Side-chain edits in a nanobody against electron transfer flavoprotein subunit beta

The target is bacterial electron transfer flavoprotein subunit beta: MKIAVCIKQVPDSETRIKMSGPTTELDQTGFTRVLNPYDAYAVEEAVKIKEAGGDVEIVAVTIGPETVKETLKKDCLAVGCDRALLIDDPALQGADEAAIATVLAAVLQKDSFDLILCGIKSIDDDSGQVGIMVAEKLGLPHVSTITHLELGDGTLTAHREIEGGKEIVTASLPALLTCQKGLNEPRLPSLPNIMKANMKPIETMTCADLGLEVPAAKTKIKMYHPPAARGACKLVENDDPAAAARELARLLNEEAKVI

The starting nanobody, numbered sequentially along its chain, is: QVQLQESGGGLVQAGGSLRLSCAVSGITFSELLLYWYRQAPGKQRELVAIIDPGGETGYADSAKGRFTISRDNTKNTVYLQMDNLKPEDTAVYYCNARRDYRDYWGQGTQVTVSS

Structure prediction before any mutation:
Amino acid sequence: MKIAVCIKQVPDSETRIKMSGPTTELDQTGFTRVLNPYDAYAVEEAVKIKEAGGDVEIVAVTIGPETVKETLKKDCLAVGCDRALLIDDPALQGADEAAIATVLAAVLQKDSFDLILCGIKSIDDDSGQVGIMVAEKLGLPHVSTITHLELGDGTLTAHREIEGGKEIVTASLPALLTCQKGLNEPRLPSLPNIMKANMKPIETMTCADLGLEVPAAKTKIKMYHPPAARGACKLVENDDPAAAARELARLLNEEAKVI
Amino acid sequence: QVQLQESGGGLVQAGGSLRLSCAVSGITFSELLLYWYRQAPGKQRELVAIIDPGGETGYADSAKGRFTISRDNTKNTVYLQMDNLKPEDTAVYYCNARRDYRDYWGQGTQVTVSS
Repeated sequence: MKIAVCIKQVPDSETRIKMSGPTTELDQTGFTRVLNPYDAYAVEEAVKIKEAGGDVEIVAVTIGPETVKETLKKDCLAVGCDRALLIDDPALQGADEAAIATVLAAVLQKDSFDLILCGIKSIDDDSGQVGIMVAEKLGLPHVSTITHLELGDGTLTAHREIEGGKEIVTASLPALLTCQKGLNEPRLPSLPNIMKANMKPIETMTCADLGLEVPAAKTKIKMYHPPAARGACKLVENDDPAAAARELARLLNEEAKVI
Repeated sequence: QVQLQESGGGLVQAGGSLRLSCAVSGITFSELLLYWYRQAPGKQRELVAIIDPGGETGYADSAKGRFTISRDNTKNTVYLQMDNLKPEDTAVYYCNARRDYRDYWGQGTQVTVSS
């Protein structure tokens, strides 16, 4: 059995942001980058499957710069993944979710995976659609938000959270699953496994190595919008114009103090 | 917030010793997984030593028998004792602390070993 675990490194929400230089250049001194917390459940589930027995190979897969190799070593290989694939291509900087899903699908198609595990979303990403898009591009069945997984011979049974309860789903392998909090308890790696992780292979690829041209992003980077709350105007309803003017002045004074 | 401050680097002759220190603040020290890394000019950063919350240690082959990592939970400090230093040990040495998938890095301290 071969399992892929798709992971993402994200800025820690506690990272201080410093500006170095006159405008929008970030001072990256002291930036902390972390595994996306939902991806930890995917890694642990893969390792639990391998520990339950059989011939299981776990491949961690991610897109990012060379610096992401530390996350691959510490959070994937040291936990129990056997090898890693890193797609490091400058053309993917600022890529949208559709472009990311295209690249991940291409990487995963180069090999025969029986199971693909992802977190349900990333903490820096509002939509959480990449895993589902990857399944669609691969033509695979997918089960989202799993909180329990059992493997059979060429099949799986998963529990997923739904409004008002749980849903039990069966699917054939190969399949893609998105992992929810509560699926397992992600482990701390042991010292022997941390030391072994330095010897586990990480293969680096580009989009060209996958035979891809990165799709032209729909490239209007939206500049900062001033808060669009500027479109909201308070209506002051009053038959007495002087009372309406006093009420408006009072509201403006109160809002200015909040800022 | 979390701060890591390395000290104890400098210039030393081959065969000499140095003790690096890393003071950690802004986080519960006793729960940290603590690392020393080094990066020589033109080379990739490499792991030198690790110590877990329980005091168990690991060493890269290049460090075994010459370097000793230790921690003092009362001073919130991790140490690297480096003995029998060689010119190839010349590098910037970085302290790294880890808890809950978060990595915190120091600024590094230069170690230069002259022949």

However plausible they seem, the structures and binding effects described here are computed, and none has been measured.

The first candidate combines p.Tyr35Asn in CDR1 with p.Arg102Tyr in CDR3, and its predicted affinity is lower. Binder Tyr35 rests against target Lys74, which the shorter asparagine hardly reaches. At position 102, salt bridges to target Asp12 and Glu14 give way to contact with Val34, and the pose shifts. Either loss could matter, and the starting design remains the running best.

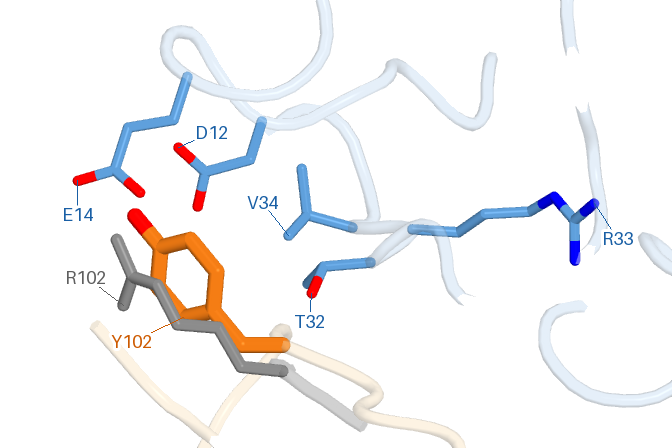
The p.Arg102Tyr edit near target Asp12, Glu14 and Val34, with the old side chain gray, the new one orange and target residues blue. Each close-up shows one of several predicted models, with close polar atoms joined by dashes; the text follows the consensus of the predictions, so the two can differ.

On its own, p.Tyr35Phe is expected to enhance affinity. The ring keeps its contact with target Lys74 and, without the hydroxyl, also meets Ile194. A wholly nonpolar ring probably suits this spot between an isoleucine and the hydrocarbon stem of a lysine. Binder Gln44 also gains a hydrogen bond to target Lys69. The edit is carried forward.

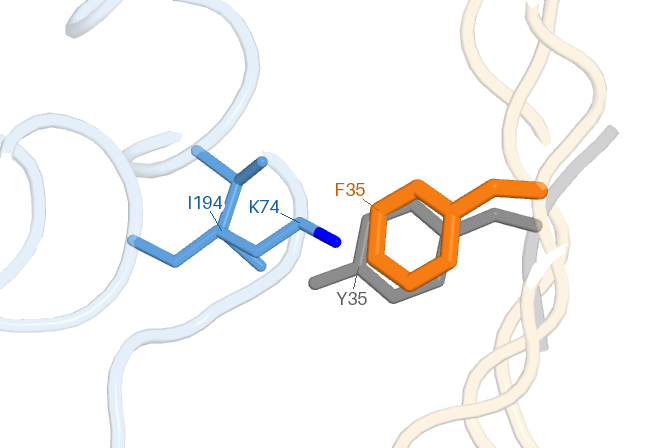
The p.Tyr35Phe edit beside target Lys74 and Ile194.

Pairing p.Glu56Arg in CDR2 with p.Tyr101Phe in CDR3 gives a better predicted binder. Where glutamate only grazes target Leu191, the longer arginine lies against it. The ring at 101 keeps target Ala40 and Leu188, and exchanges Leu35 and Asp75 for Pro186, a nonpolar setting that plausibly suits phenylalanine. The two contributions cannot be separated, and both edits join the running best.

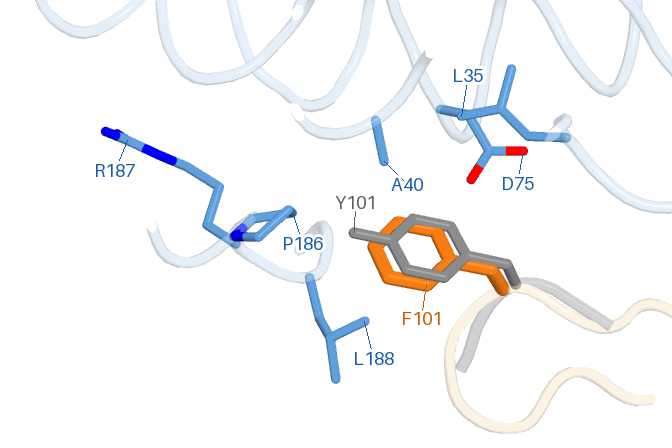
The p.Tyr101Phe edit among target Leu35, Ala40, Asp75, Pro186 and Leu188.

With the reversion p.Phe35Tyr, predicted affinity is far lower. Contact with target Lys74 persists, but that with Ile194 disappears. This supports the inference that the hydroxyl is poorly accommodated here, and the binder keeps Phe35.

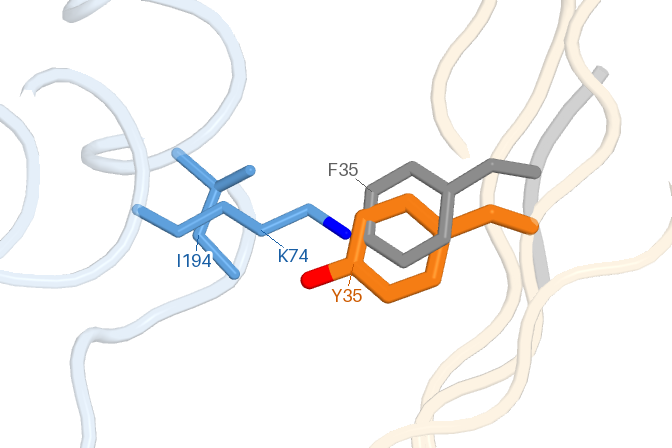
The p.Phe35Tyr edit beside target Lys74 and Ile194.

Together, p.Gly58Tyr in CDR2 and p.Asp100Ser in CDR3 are expected to reduce affinity greatly. The new tyrosine leans on target Leu191 and Met195, which glycine only brushes, but binder Ile50 loses target Ile194. Position 100 stays at the fringe of target Leu188 with either side chain. The ring may disturb its neighbors, although the contacts do not clearly explain so large a decline. Neither edit is kept.

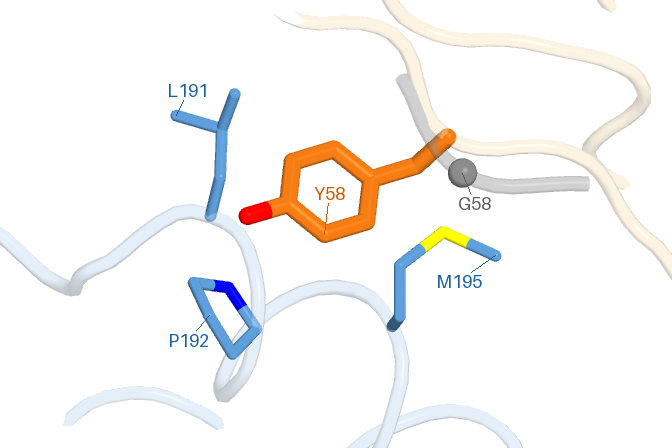
The p.Gly58Tyr edit near target Leu191, Pro192 and Met195.

A candidate carrying p.Phe35Tyr and the CDR3 edit p.Arg98His is a far poorer predicted binder. Position 35 again loses target Ile194, though binder Leu33 now reaches it. Histidine stays against target Lys74 and replaces the salt bridge to Asp75 with a hydrogen bond. Binder Phe101 leaves target Leu188 while gaining contact and a backbone hydrogen bond with Leu35. Since p.Phe35Tyr is very costly alone, this discarded pair says little about histidine.

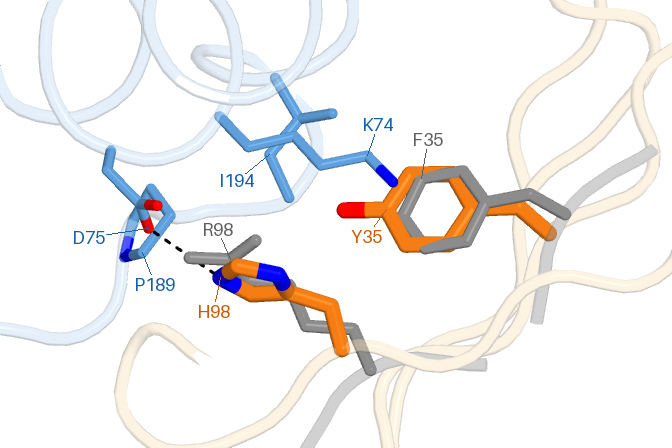
The p.Arg98His and p.Phe35Tyr edits with target Lys74, Asp75, Pro189 and Ile194.

Predicted affinity is higher with p.Arg98Tyr. Arginine forms a salt bridge with target Asp75, but also holds its positive charge close to that of Lys74. Tyrosine hydrogen-bonds to Asp75 and fits against Lys74, Asp75 and Pro189, so it probably relieves repulsion while covering more surface. Nearby, binder Phe101 gains contacts with target Leu35 and Asp75, plus a backbone hydrogen bond to Leu35. This candidate becomes the running best.

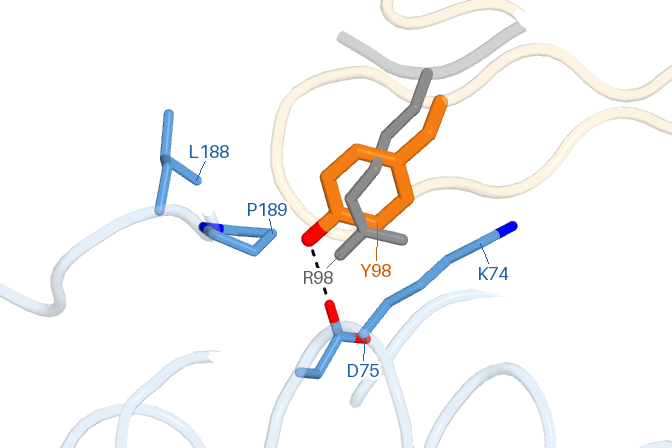
The p.Arg98Tyr edit among target Lys74, Asp75, Leu188 and Pro189.

Combining p.Phe35Asn with p.Asn96Leu in CDR3 is expected to reduce affinity sharply. Asparagine at 35 makes no lasting contact where the ring meets target Lys74 and Ile194. Leucine at 96 cannot supply the side-chain hydrogen bond to Lys74, and binder Tyr98 loses its packing against target Asp75. Both edits strip partners from the lysine, so either may be responsible, and both are dropped.

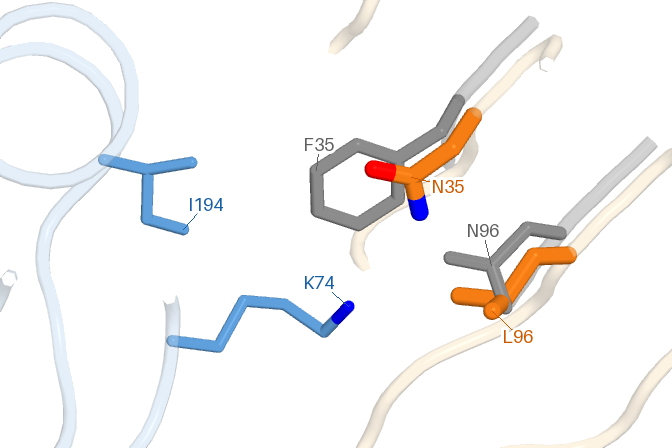
The p.Phe35Asn and p.Asn96Leu edits near target Lys74 and Ile194.

The single edit p.Tyr98Asn yields a much poorer predicted binder. Asparagine still touches target Lys74 and hydrogen-bonds to Asp75, but lacks the ring's close fit against Asp75 and Pro189. Binder Phe101 loses target Leu188 and its backbone bond to Leu35, and binder Gln44 loses its bond to target Glu66. A neutral hydrogen-bonding group thus seems insufficient without the ring's bulk, and Tyr98 stays.

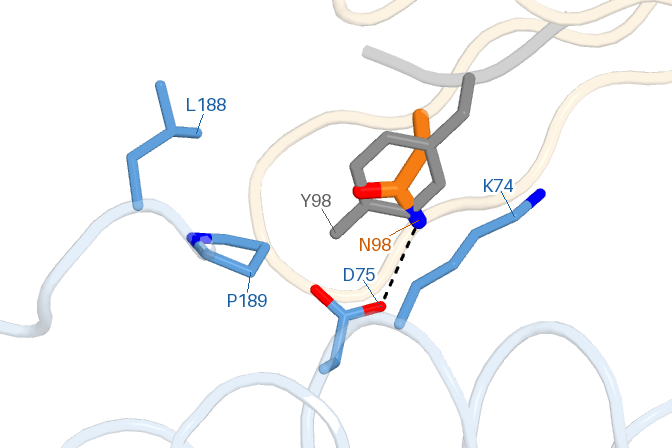
The p.Tyr98Asn edit among target Lys74, Asp75, Leu188 and Pro189.

When p.Ile51Tyr in CDR2 accompanies p.Phe101Ala, predicted affinity is far lower. Position 51 gives up only a glancing contact with target Leu191. Alanine at 101 preserves the backbone hydrogen bond to target Leu35 but vacates the space lined by Leu35, Ala40, Asp75, Pro186 and Leu188. The missing ring is a plausible cause, though the pair does not isolate it. The running best is unchanged.

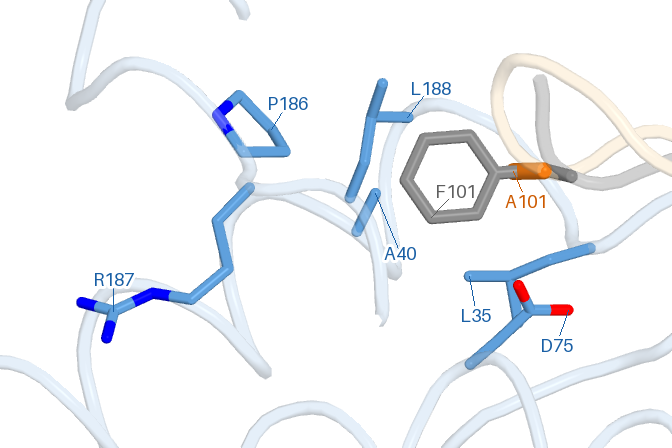
The p.Phe101Ala edit among target Leu35, Ala40, Asp75, Pro186 and Leu188.

In CDR2, p.Gly54Ser leaves predicted affinity about the same. Neither residue touches the target consistently, so the small added side chain apparently has little to gain or disrupt. It is not carried forward.

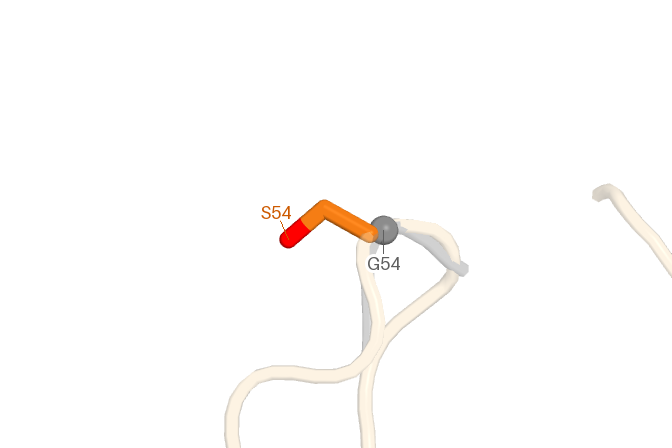
The p.Gly54Ser edit, with no target residue close enough to be drawn.

Introduced alone, p.Phe101Ser is expected to reduce affinity severely. The small polar side chain merely skims target Val34, Leu35 and Asp75, and both the ring's enclosure and the backbone bond to Leu35 are gone. Here position 101 is isolated, which strengthens the inference that this mostly nonpolar hollow needs filling. The binder retains Phe101.

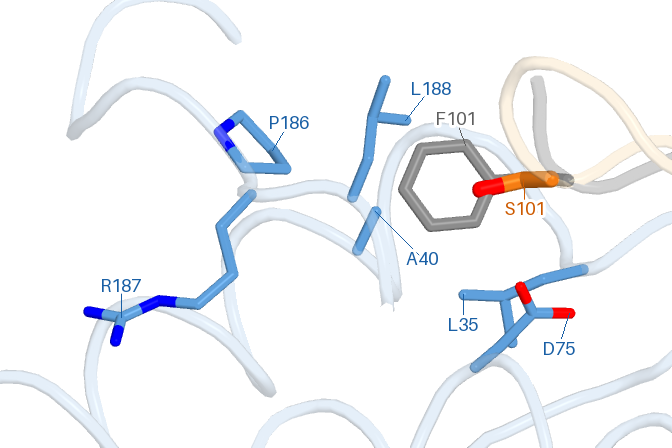
The p.Phe101Ser edit among target Leu35, Ala40, Asp75, Pro186 and Leu188.

The candidate with p.Asp52Gln in CDR2 and p.Arg102Gln is a far poorer predicted binder. In the running best, Asp52 lies against target Leu191, while binder Arg102 touches target Val34 and forms a salt bridge with Asp12. The edited nanobody cannot be placed reliably on the target, so there are no new contacts to interpret. Losing the charge pair may contribute, and both edits are set aside.

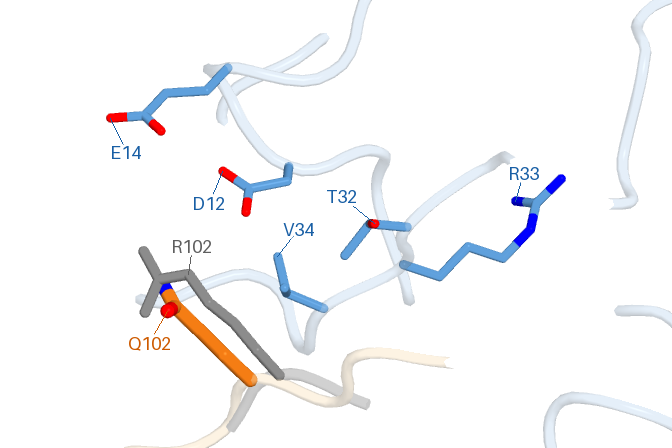
The p.Arg102Gln edit with target Asp12, Glu14 and Val34.

For p.Asp52Tyr, predicted affinity is much lower. Tyrosine keeps the contact with target Leu191 and adds hydrogen bonds to the backbone of Pro189 and Leu191, while binder Arg102 gains target Glu14. In the framework, however, Tyr37 loses its contact and hydrogen bond with target Glu70, and Gln44 its bond to target Glu66. Fitting the larger residue may cost more across the interface than it gains locally, so Asp52 remains.

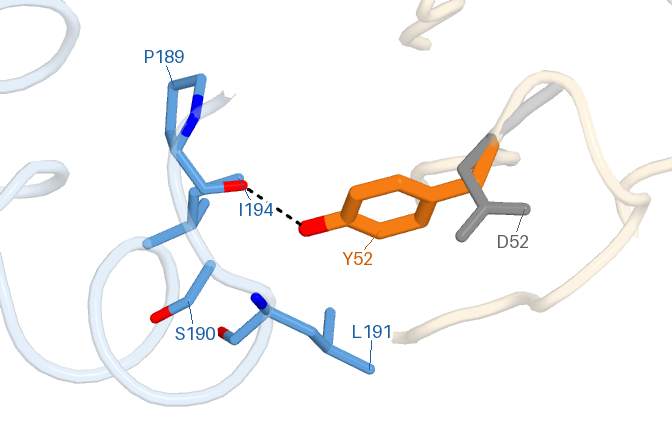
The p.Asp52Tyr edit near target Pro189, Ser190, Leu191 and Ile194, with the old binder laid onto the new pose.

Joining p.Ile50Tyr in CDR2 to the reversion p.Tyr98Arg is expected to reduce affinity greatly. Tyrosine at 50 keeps target Leu191 and Met195 but misses Ile194. Arginine regains the salt bridge to target Asp75, loses Pro189 and again puts a positive charge beside Lys74. Binder Leu33 and Tyr37 gain contacts, but hydrogen bonds to target Glu66, Leu35 and Arg33 disappear. The result agrees with the earlier preference for Tyr98, leaves the share of position 50 uncertain, and neither edit is adopted.

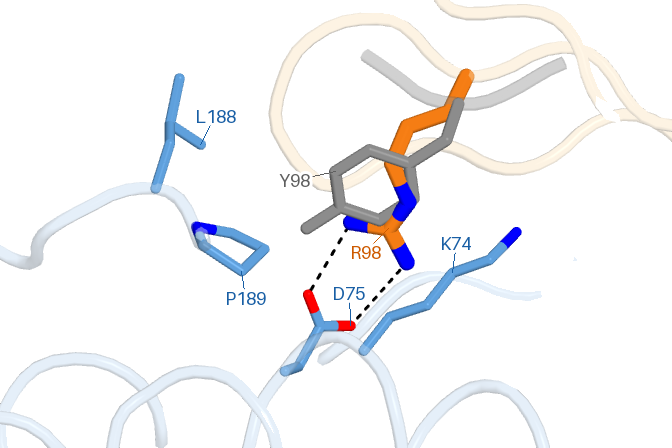
The p.Tyr98Arg edit among target Lys74, Asp75, Leu188 and Pro189.

The best design overall carries p.Tyr35Phe, p.Glu56Arg, p.Arg98Tyr and p.Tyr101Phe. It is a far better predicted binder than the starting nanobody, with a confidently modelled interface. Its sequence is: QVQLQESGGGLVQAGGSLRLSCAVSGITFSELLLFWYRQAPGKQRELVAIIDPGGRTGYADSAKGRFTISRDNTKNTVYLQMDNLKPEDTAVYYCNAYRDFRDYWGQGTQVTVSS

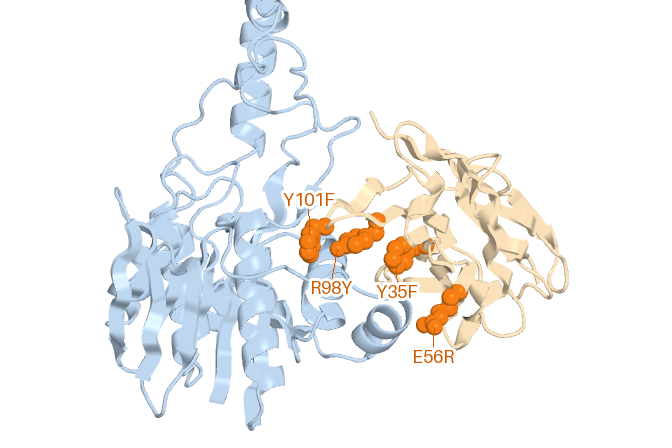
The whole final complex, with the target pale blue, the binder pale orange and the side chains that differ from the start as orange spheres.

Against this target, the predictions favor three aromatic side chains on the binder. Phenylalanine at 35 spans target Lys74 and Ile194. Tyrosine at 98 hydrogen-bonds to target Asp75 and reaches Pro189 without bringing a positive charge to Lys74. Phenylalanine at 101 occupies the hollow bounded by target Leu35, Ala40, Pro186 and Leu188.

Around these, the favored design covers the target's nonpolar patch of Leu191, Pro192, Ile194 and Met195 with binder Leu47, Ile50, Asp52 and Arg56. It also keeps polar partners for the target's charges: binder Asn96 and Asp103 for Lys74, Tyr37 for Glu70, Gln44 for Glu66 and Arg102 for Asp12. Most of these supporting roles are inferred from contacts or paired edits. The predictions argue against a hydroxyl on the ring at 35, small residues in place of any of the three rings, and tyrosine at 52. Added bulk elsewhere in CDR2 also calls for caution, because a new local contact can come at the expense of others.